Biochemist: The site features a strand tyrosine that the binder approaches from two helices. The target is a DUF2958 domain-containing protein from Sphingomonadales: MMNIRREVEARLKGFPLYSQEKLADPIVHCKLFHAYGSATWYLTEFDGQDIAFGYVTGMVADEWGYVAISELEALRIAKTIPRIECDVHFRPIIFSKLRIQEGF

The starting design is a 90-residue minibinder: MTAAEIRQRLITLLRRGGFPDFDDAEASEYIRRAAKAAGSYEEFLFALQRFYVRQARKQGFSRQEADREYRKIVKENPDDFEEAWRILRQ

Backbone model:
């Protein structure tokens, strides 16, 4: 059961886009990761529909940015197996401590 | 139009947003890498947005202000961004 949309909706409820923009040290609520690669999304905000905001590692550069949950859901192995999974054990954590915990 | 020329065209467009004072060589390299890494046009636009917002925030602008300007630039120049994606994703 790798329904990342359900996890994103539940974990980021109450944190719409821009809700944490004035915080120097926002709370990360959700970690999505590429099960077969290095890309990881540490999400802080979600528009309630499709667009999330967070810190992305393991891609072009480590940086804050947007991602469409529908695009992540569409990434598949053999057209059926999701490439992107949610870390179901991830607990909310402020970004500065997350950096230490994850080593980025 | 060459890959280098279209990257410079996008840089020119992004500068019209009024925020970003960024290095052309850095921007050009970022655009090149973003086009190679993106699996879709939407991902390409999000990658460019990440770069744009980062530069704007270094200059003291909020993420919301930068996003508004970025969306305006893309909305006003859709053919340029679409052509850039088509050319650069090779």
């Amino acid at each position: 059961m790798m329904n990342i949309r359900r996890e994103v909706e539940a974990r980021l409820k109450g944190f719409p886009l821009y809700s944490q923009e004035k915080l120097a040290d926002p709370i990360v609520h959700c970690k999505l990761f590429h099960a077969y690669g290095s890309a990881t999304w540490y999400l802080t905000e979600f528009d309630g529909q499709d667009i999330a905001f967070g810190y992305v590692t393991g891609m072009v550069a480590d940086e804050w940015g947007y991602v469409a949950i529908s695009e992540l859901e569409a990434l598949r192995i053999a057209k059926t197996i999701p490439r992107i999974e949610c870390d179901v054990h991830f607990r909310p954590i402020i970004f500065s401590k997350l950096r230490i915990q994850e080593g980025f | 139009m060459t890959a280098a020329e279209i990257r410079q065209r996008l840089i020119t467009l992004l500068r019209r947003g009024g925020f970003p004072d960024f290095d052309d060589a850095e921007a050009s390299e970022y655009i090149r890498r973003a086009a190679k890494a993106a699996g879709s046009y939407e991902e390409f636009l999000f990658a460019l947005q990440r770069f744009y917002v980062r530069q704007a925030r270094k200059q003291g602008f909020s993420r919301q202000e930068a996003d508004r300007e970025y969306r305006k630039i893309v909305k006003e120049n859709p053919d340029d961004f679409e052509e850039a994606w088509r050319i650069l994703r090779q």

Structural biologist: That tyrosine is the target's Y66, met by the binder's F46, Q49, R63 and D67. Around it lie Y18, hydrophobic residues such as V60, and the acidic E21, E45, D50, E63 and E71. All the structures and binding outcomes here come from computation, not measurement. Each step substitutes binder residues in the parent, the best design so far.

Biochemist: Start with A37V/S62R. A37, on helix 2, grazes the target's V60, and the loop residue S62 grazes its E21. Is affinity gained or lost?

Structural biologist: Neither, in the prediction, so the parent stays. V37 only brushes the target's M59 and V60, and R62 forms no salt bridge with E21.

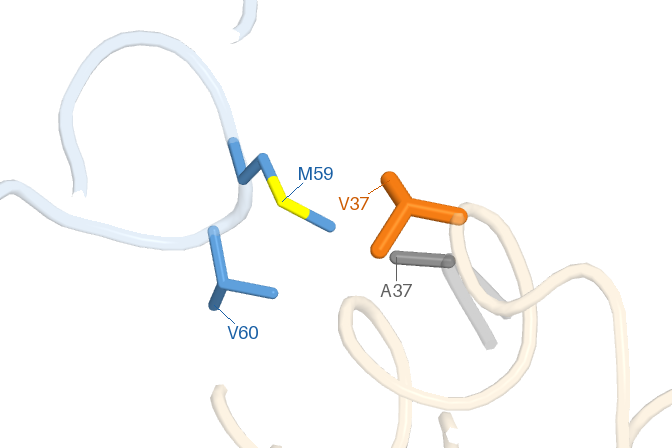
A37V near the target's M59 and V60, with the old side chain gray, the new one orange and target residues blue. Here and below, any dashes link polar atoms that lie close in one sampled model; a bond that most other predictions lack is treated as absent in the text.

Biochemist: R63, on helix 4, lies against the target's Y18, E21 and F53, salt-bridges to E45 and hydrogen-bonds to Y66. Should I prioritize R63Q?

Structural biologist: No, predicted binding falls, and the variant cannot be placed reliably on the target. Glutamine is shorter and uncharged, so it presumably cannot replace arginine's pairing with E45.

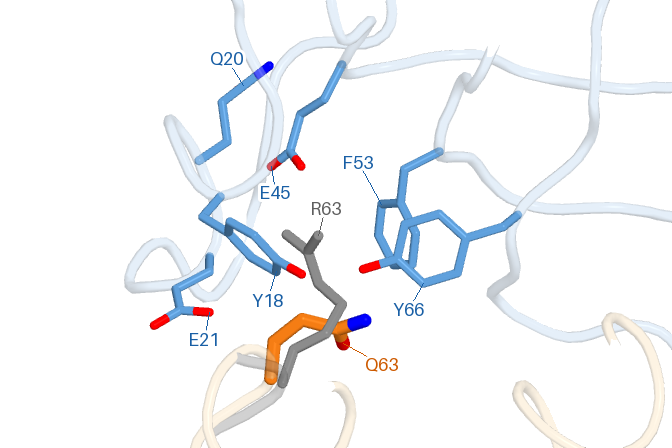
R63Q overlaid on the parent's pose, with the target's Y18, E21, E45, F53 and Y66.

Biochemist: R33, on helix 2, rests on the target's V60 and hydrogen-bonds to its backbone. Does R33L improve binding?

Structural biologist: No, it is predicted to be on a par, and the parent stays. L33 makes no lasting contact, which suggests that the arginine's contacts are dispensable.

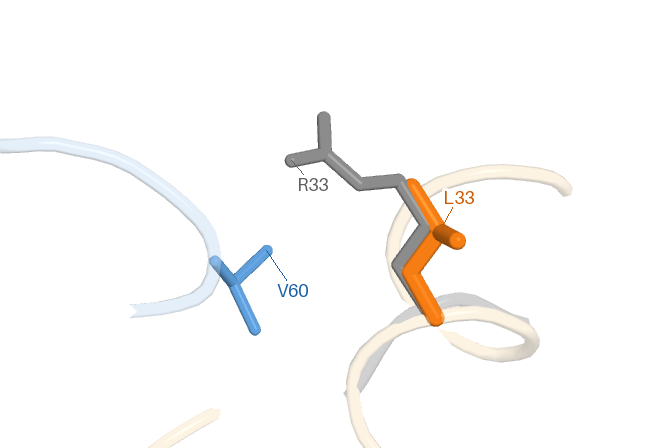
R33L beside the target's V60.

Biochemist: R54, on helix 3, forms a salt bridge with the target's E63. Is R54F favourable or unfavourable?

Structural biologist: It looks neutral in the model and is not kept. F54 has no steady partner. The lost bridge may count for little because the binder's Y30 and R50 also engage E63 in the parent.

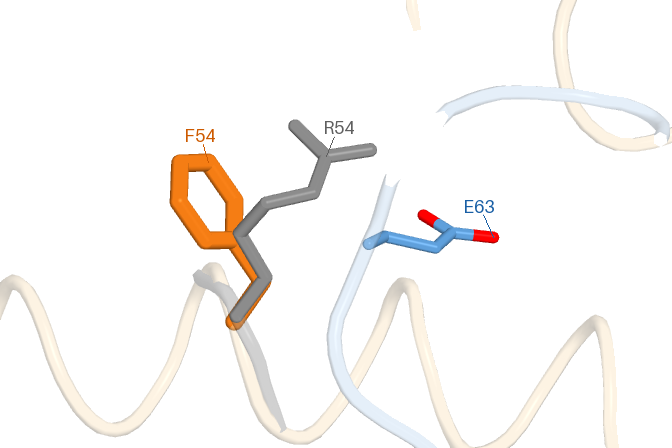
R54F beside the target's E63.

Biochemist: A37 grazes V60, while Q64, on helix 4, leans on the target's Y18 and makes a backbone hydrogen bond to E21. How would A37S/Q64N fare?

Structural biologist: Likely worse than the parent, with no dependable binding geometry predicted. Asparagine may be too short to cover Y18, or serine too polar beside V60. The pair doesn't separate those explanations.

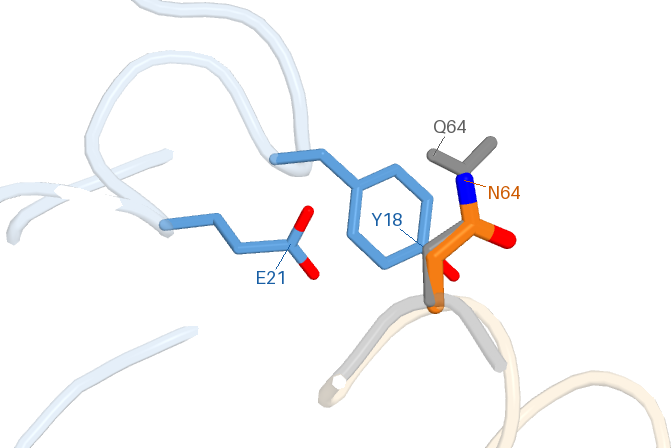
Q64N with the target's Y18 and E21.

Biochemist: R63W/Q64Y puts aromatics in place of the arginine that pairs with E45 and the glutamine on Y18. Does it gain or lose affinity?

Structural biologist: It loses predicted affinity, and its placement is uncertain. Aromatic neighbours might seem to invite more rings, but tryptophan supplies no charge for E45. Either substitution could contribute.

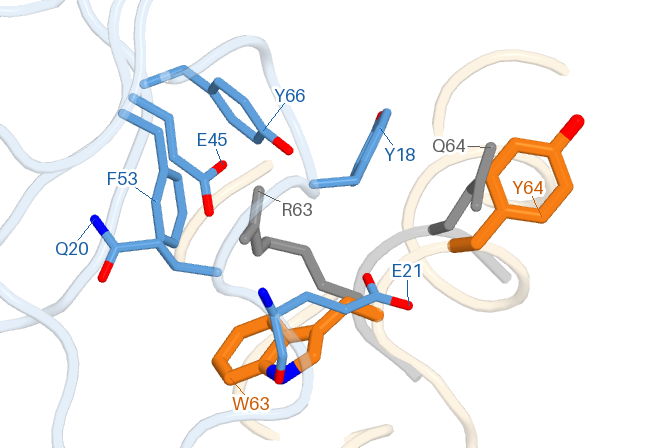
R63W/Q64Y overlaid on the parent's pose, with the target's Y18, E21, E45, F53 and Y66.

Biochemist: R50, on helix 3, lies across the target's E63, W64 and G65 and salt-bridges to E63. Is R50K worth prioritizing?

Structural biologist: Not particularly; computed binding is unchanged, so the parent stays. K50 keeps the bridge but touches only E63. Elsewhere, the binder's F46 gains the target's I51 and R63 gains a backbone hydrogen bond to E21, while Y30 loses its hydrogen bond to E63 and R33 leaves V60. These shifts may cancel.

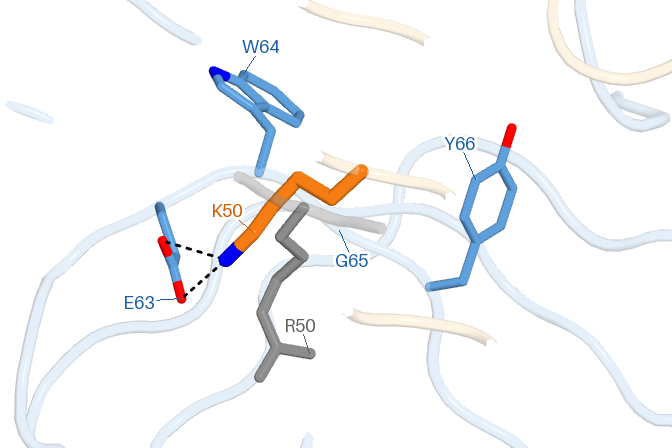
R50K with the target's E63, W64, G65 and Y66.

Biochemist: E43, on helix 3, sits near the like charge of the target's E71, and R63 pairs with E45 among the aromatics. Does E43L/R63L bind better?

Structural biologist: No, predicted binding declines, and no reliable complex emerges. Losing R63 is the likely cause, given R63Q, and it could mask any benefit from removing E43's charge.

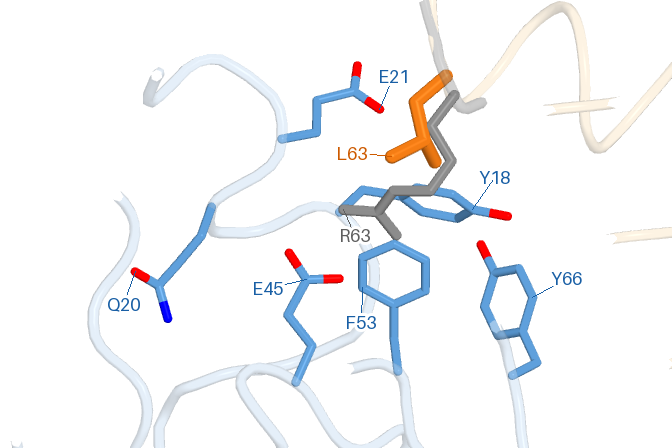
R63L overlaid on the parent's pose, with the target's Y18, E21, E45, F53 and Y66.

Biochemist: E42, on helix 3, presses against the target's E71, acid against acid. Q64 contacts Y18 and E21. How do you rate E42R/Q64R?

Structural biologist: Favourable in the prediction, and it becomes the parent. R42 salt-bridges to the target's D50 and E71 and hydrogen-bonds to S70. R64 keeps the glutamine's contacts, and R63 adds a backbone hydrogen bond to E21. Turning repulsion into attraction at position 42 is a plausible explanation, though neither substitution is tested alone.

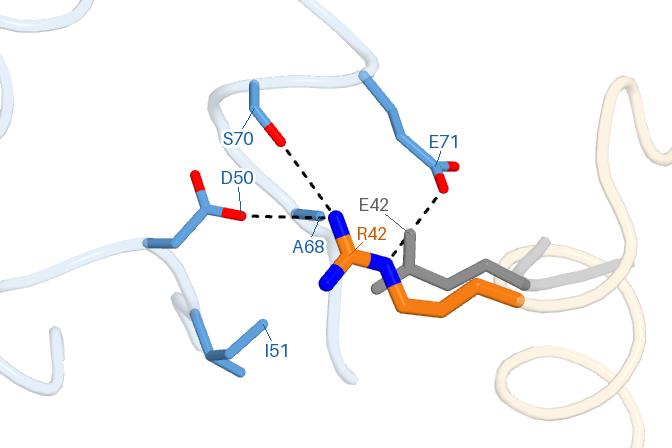
E42R with the target's D50, S70 and E71.

Biochemist: The binder's loop residue S40 hydrogen-bonds to that same E71. How would a binder carrying S40T do?

Structural biologist: Likely on a par with the parent, which stays. Threonine retains the hydrogen bond and adds some packing against E71, apparently too little to matter.

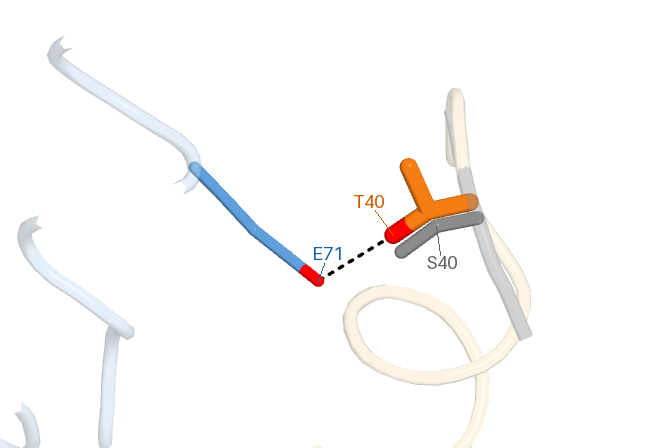
S40T beside the target's E71.

Biochemist: R50A removes the side chain that spans the target's E63, W64 and G65 and pairs with E63. Is that a gain or a loss?

Structural biologist: A large predicted gain, and it is carried forward. A50 only skims those residues, so new contacts don't explain it. Since lysine changes little, I infer that a long, charged side chain is costly here, perhaps crowding the target's strand, and that a small one lets the helix settle.

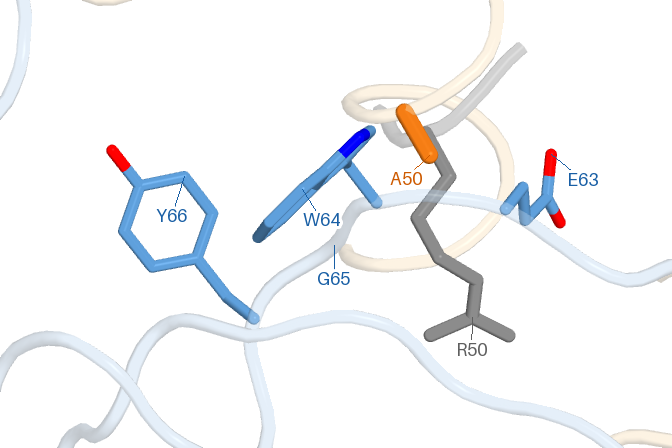
R50A with the target's E63, W64, G65 and Y66.

Biochemist: A47, also on helix 3, has no consistent contact with the target. Should A47F be a priority?

Structural biologist: Yes, predicted binding rises, making this the parent. F47 reaches the target's M59 and V60. The ring probably buries hydrophobic surface that alanine is too short to cover.

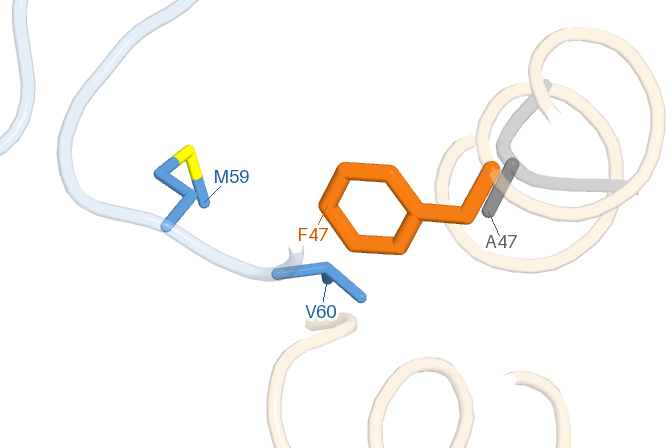
A47F with the target's M59 and V60.

Biochemist: In this parent, F46 sits on the target's I51, Y66 and V67, and A50 rests against E63. Is F46Q/A50S an improvement?

Structural biologist: No, modelled binding declines. Q46 retains only V67, while S50 hydrogen-bonds to the backbone of Y66. The binder also loses the R42 salt bridge to E71 and one that R64 makes to E21 in the parent. I suspect the missing ring, but serine may share responsibility.

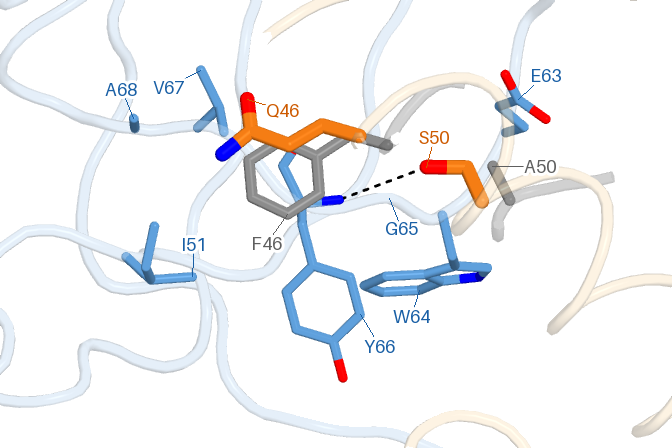
F46Q/A50S with the target's I51, E63, Y66 and V67.

Biochemist: A3, on helix 1, has no steady target contact, and A37 still just grazes V60. Is A3K/A37M favourable or unfavourable?

Structural biologist: Favourable, as computed, and both are carried forward. M37 lies against the target's M59 and V60, while K3 finds no partner. Methionine's reach may supply packing that valine barely offered in an earlier parent, although an indirect effect of K3 remains possible.

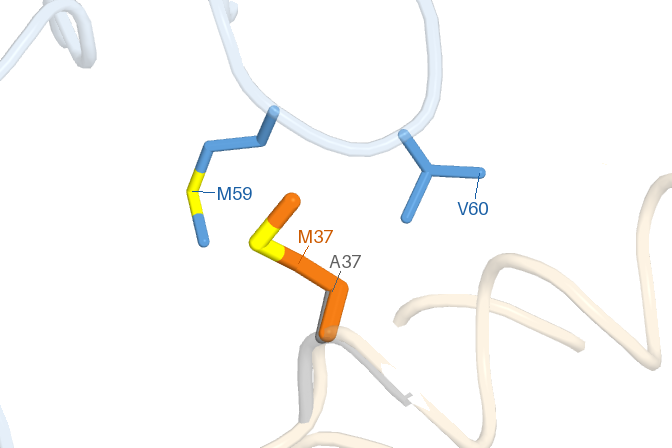
A37M with the target's M59 and V60.

Biochemist: The binder's R71, on helix 4, hydrogen-bonds to the target's Y18. How would R71D compare?

Structural biologist: Likely level with the parent, so it is not adopted. D71 makes no stable contact. That hydrogen bond seems expendable, perhaps because the binder's R63, R64 and D67 already engage Y18 in the parent.

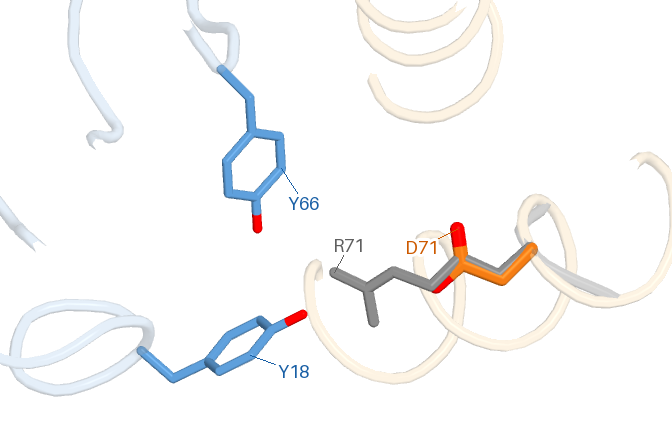
R71D near the target's Y18 and Y66.

Biochemist: R63 still contacts the target's Y18, E21, F53 and Y66 and pairs with E45. What does R63I do to affinity?

Structural biologist: It brings a large predicted loss, with no trustworthy placement on the target. Isoleucine offers neither the charge nor the side-chain hydrogen bonding. Every replacement tried here lacks arginine's charge, and the gains elsewhere apparently cannot compensate.

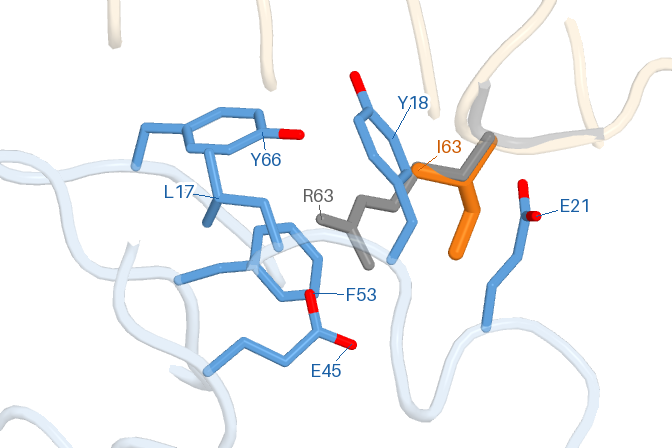
R63I overlaid on the parent's pose, with the target's Y18, E21, E45, F53 and Y66.

Biochemist: R42 engages the target's D50, S70 and E71, and F47 covers M59 and V60. Should I prioritize R42V/F47Y?

Structural biologist: No, predicted binding falls sharply. V42 merely touches E71, without the salt bridges or the hydrogen bond. Y47 keeps V60 but loses M59, and R64 loses its bridge to E21. Both the missing charge and a hydroxyl near a hydrophobic patch could hurt, and their shares are unknown.

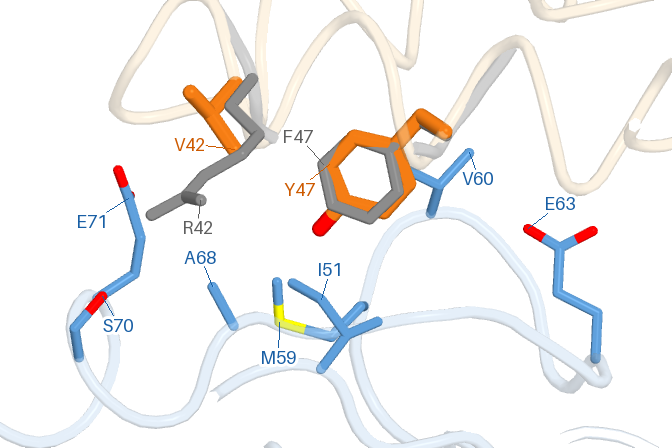
R42V/F47Y with the target's M59, V60, S70 and E71.

Biochemist: Which design comes out best overall?

Structural biologist: The one carrying A3K/A37M/E42R/A47F/R50A/Q64R, which is predicted to bind far better than the start, with a confidently modelled interface: MTKAEIRQRLITLLRRGGFPDFDDAEASEYIRRAAKMAGSYREFLFFLQAFYVRQARKQGFSRREADREYRKIVKENPDDFEEAWRILRQ

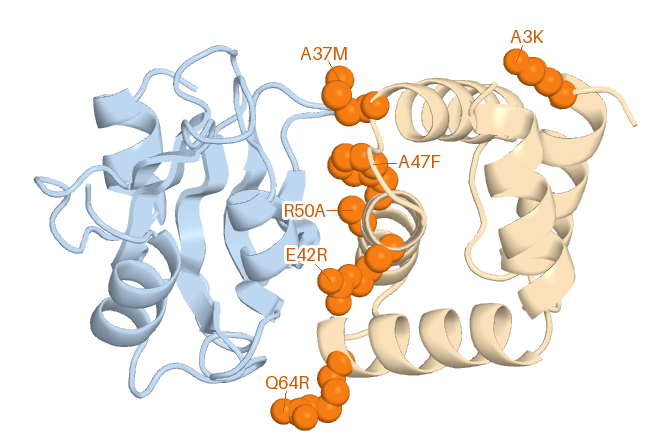
The final complex, with the target pale blue, the binder pale orange and side chains that differ from the start as orange spheres.

Biochemist: So what does this target want from a binder?

Structural biologist: The predictions favour arginine at binder position 63, pairing with the target's E45 amid Y18, F53 and Y66. They favour a small side chain, alanine, at 50, and phenylalanine at 47 over M59 and V60. Less certainly, because the evidence comes from paired substitutions, they favour arginine at 42 for D50 and E71, phenylalanine at 46 over I51, Y66 and V67, methionine at 37, and arginine or glutamine at 64 against Y18. The binder's Y30, Q49 and D67 also line the interface but are untested, while positions 33, 54 and 71 tolerate the substitutions tried. The predictions argue against an uncharged residue at 63, a long basic one at 50 and, more tentatively, an acid or valine at 42 or added polarity at 46 and 47.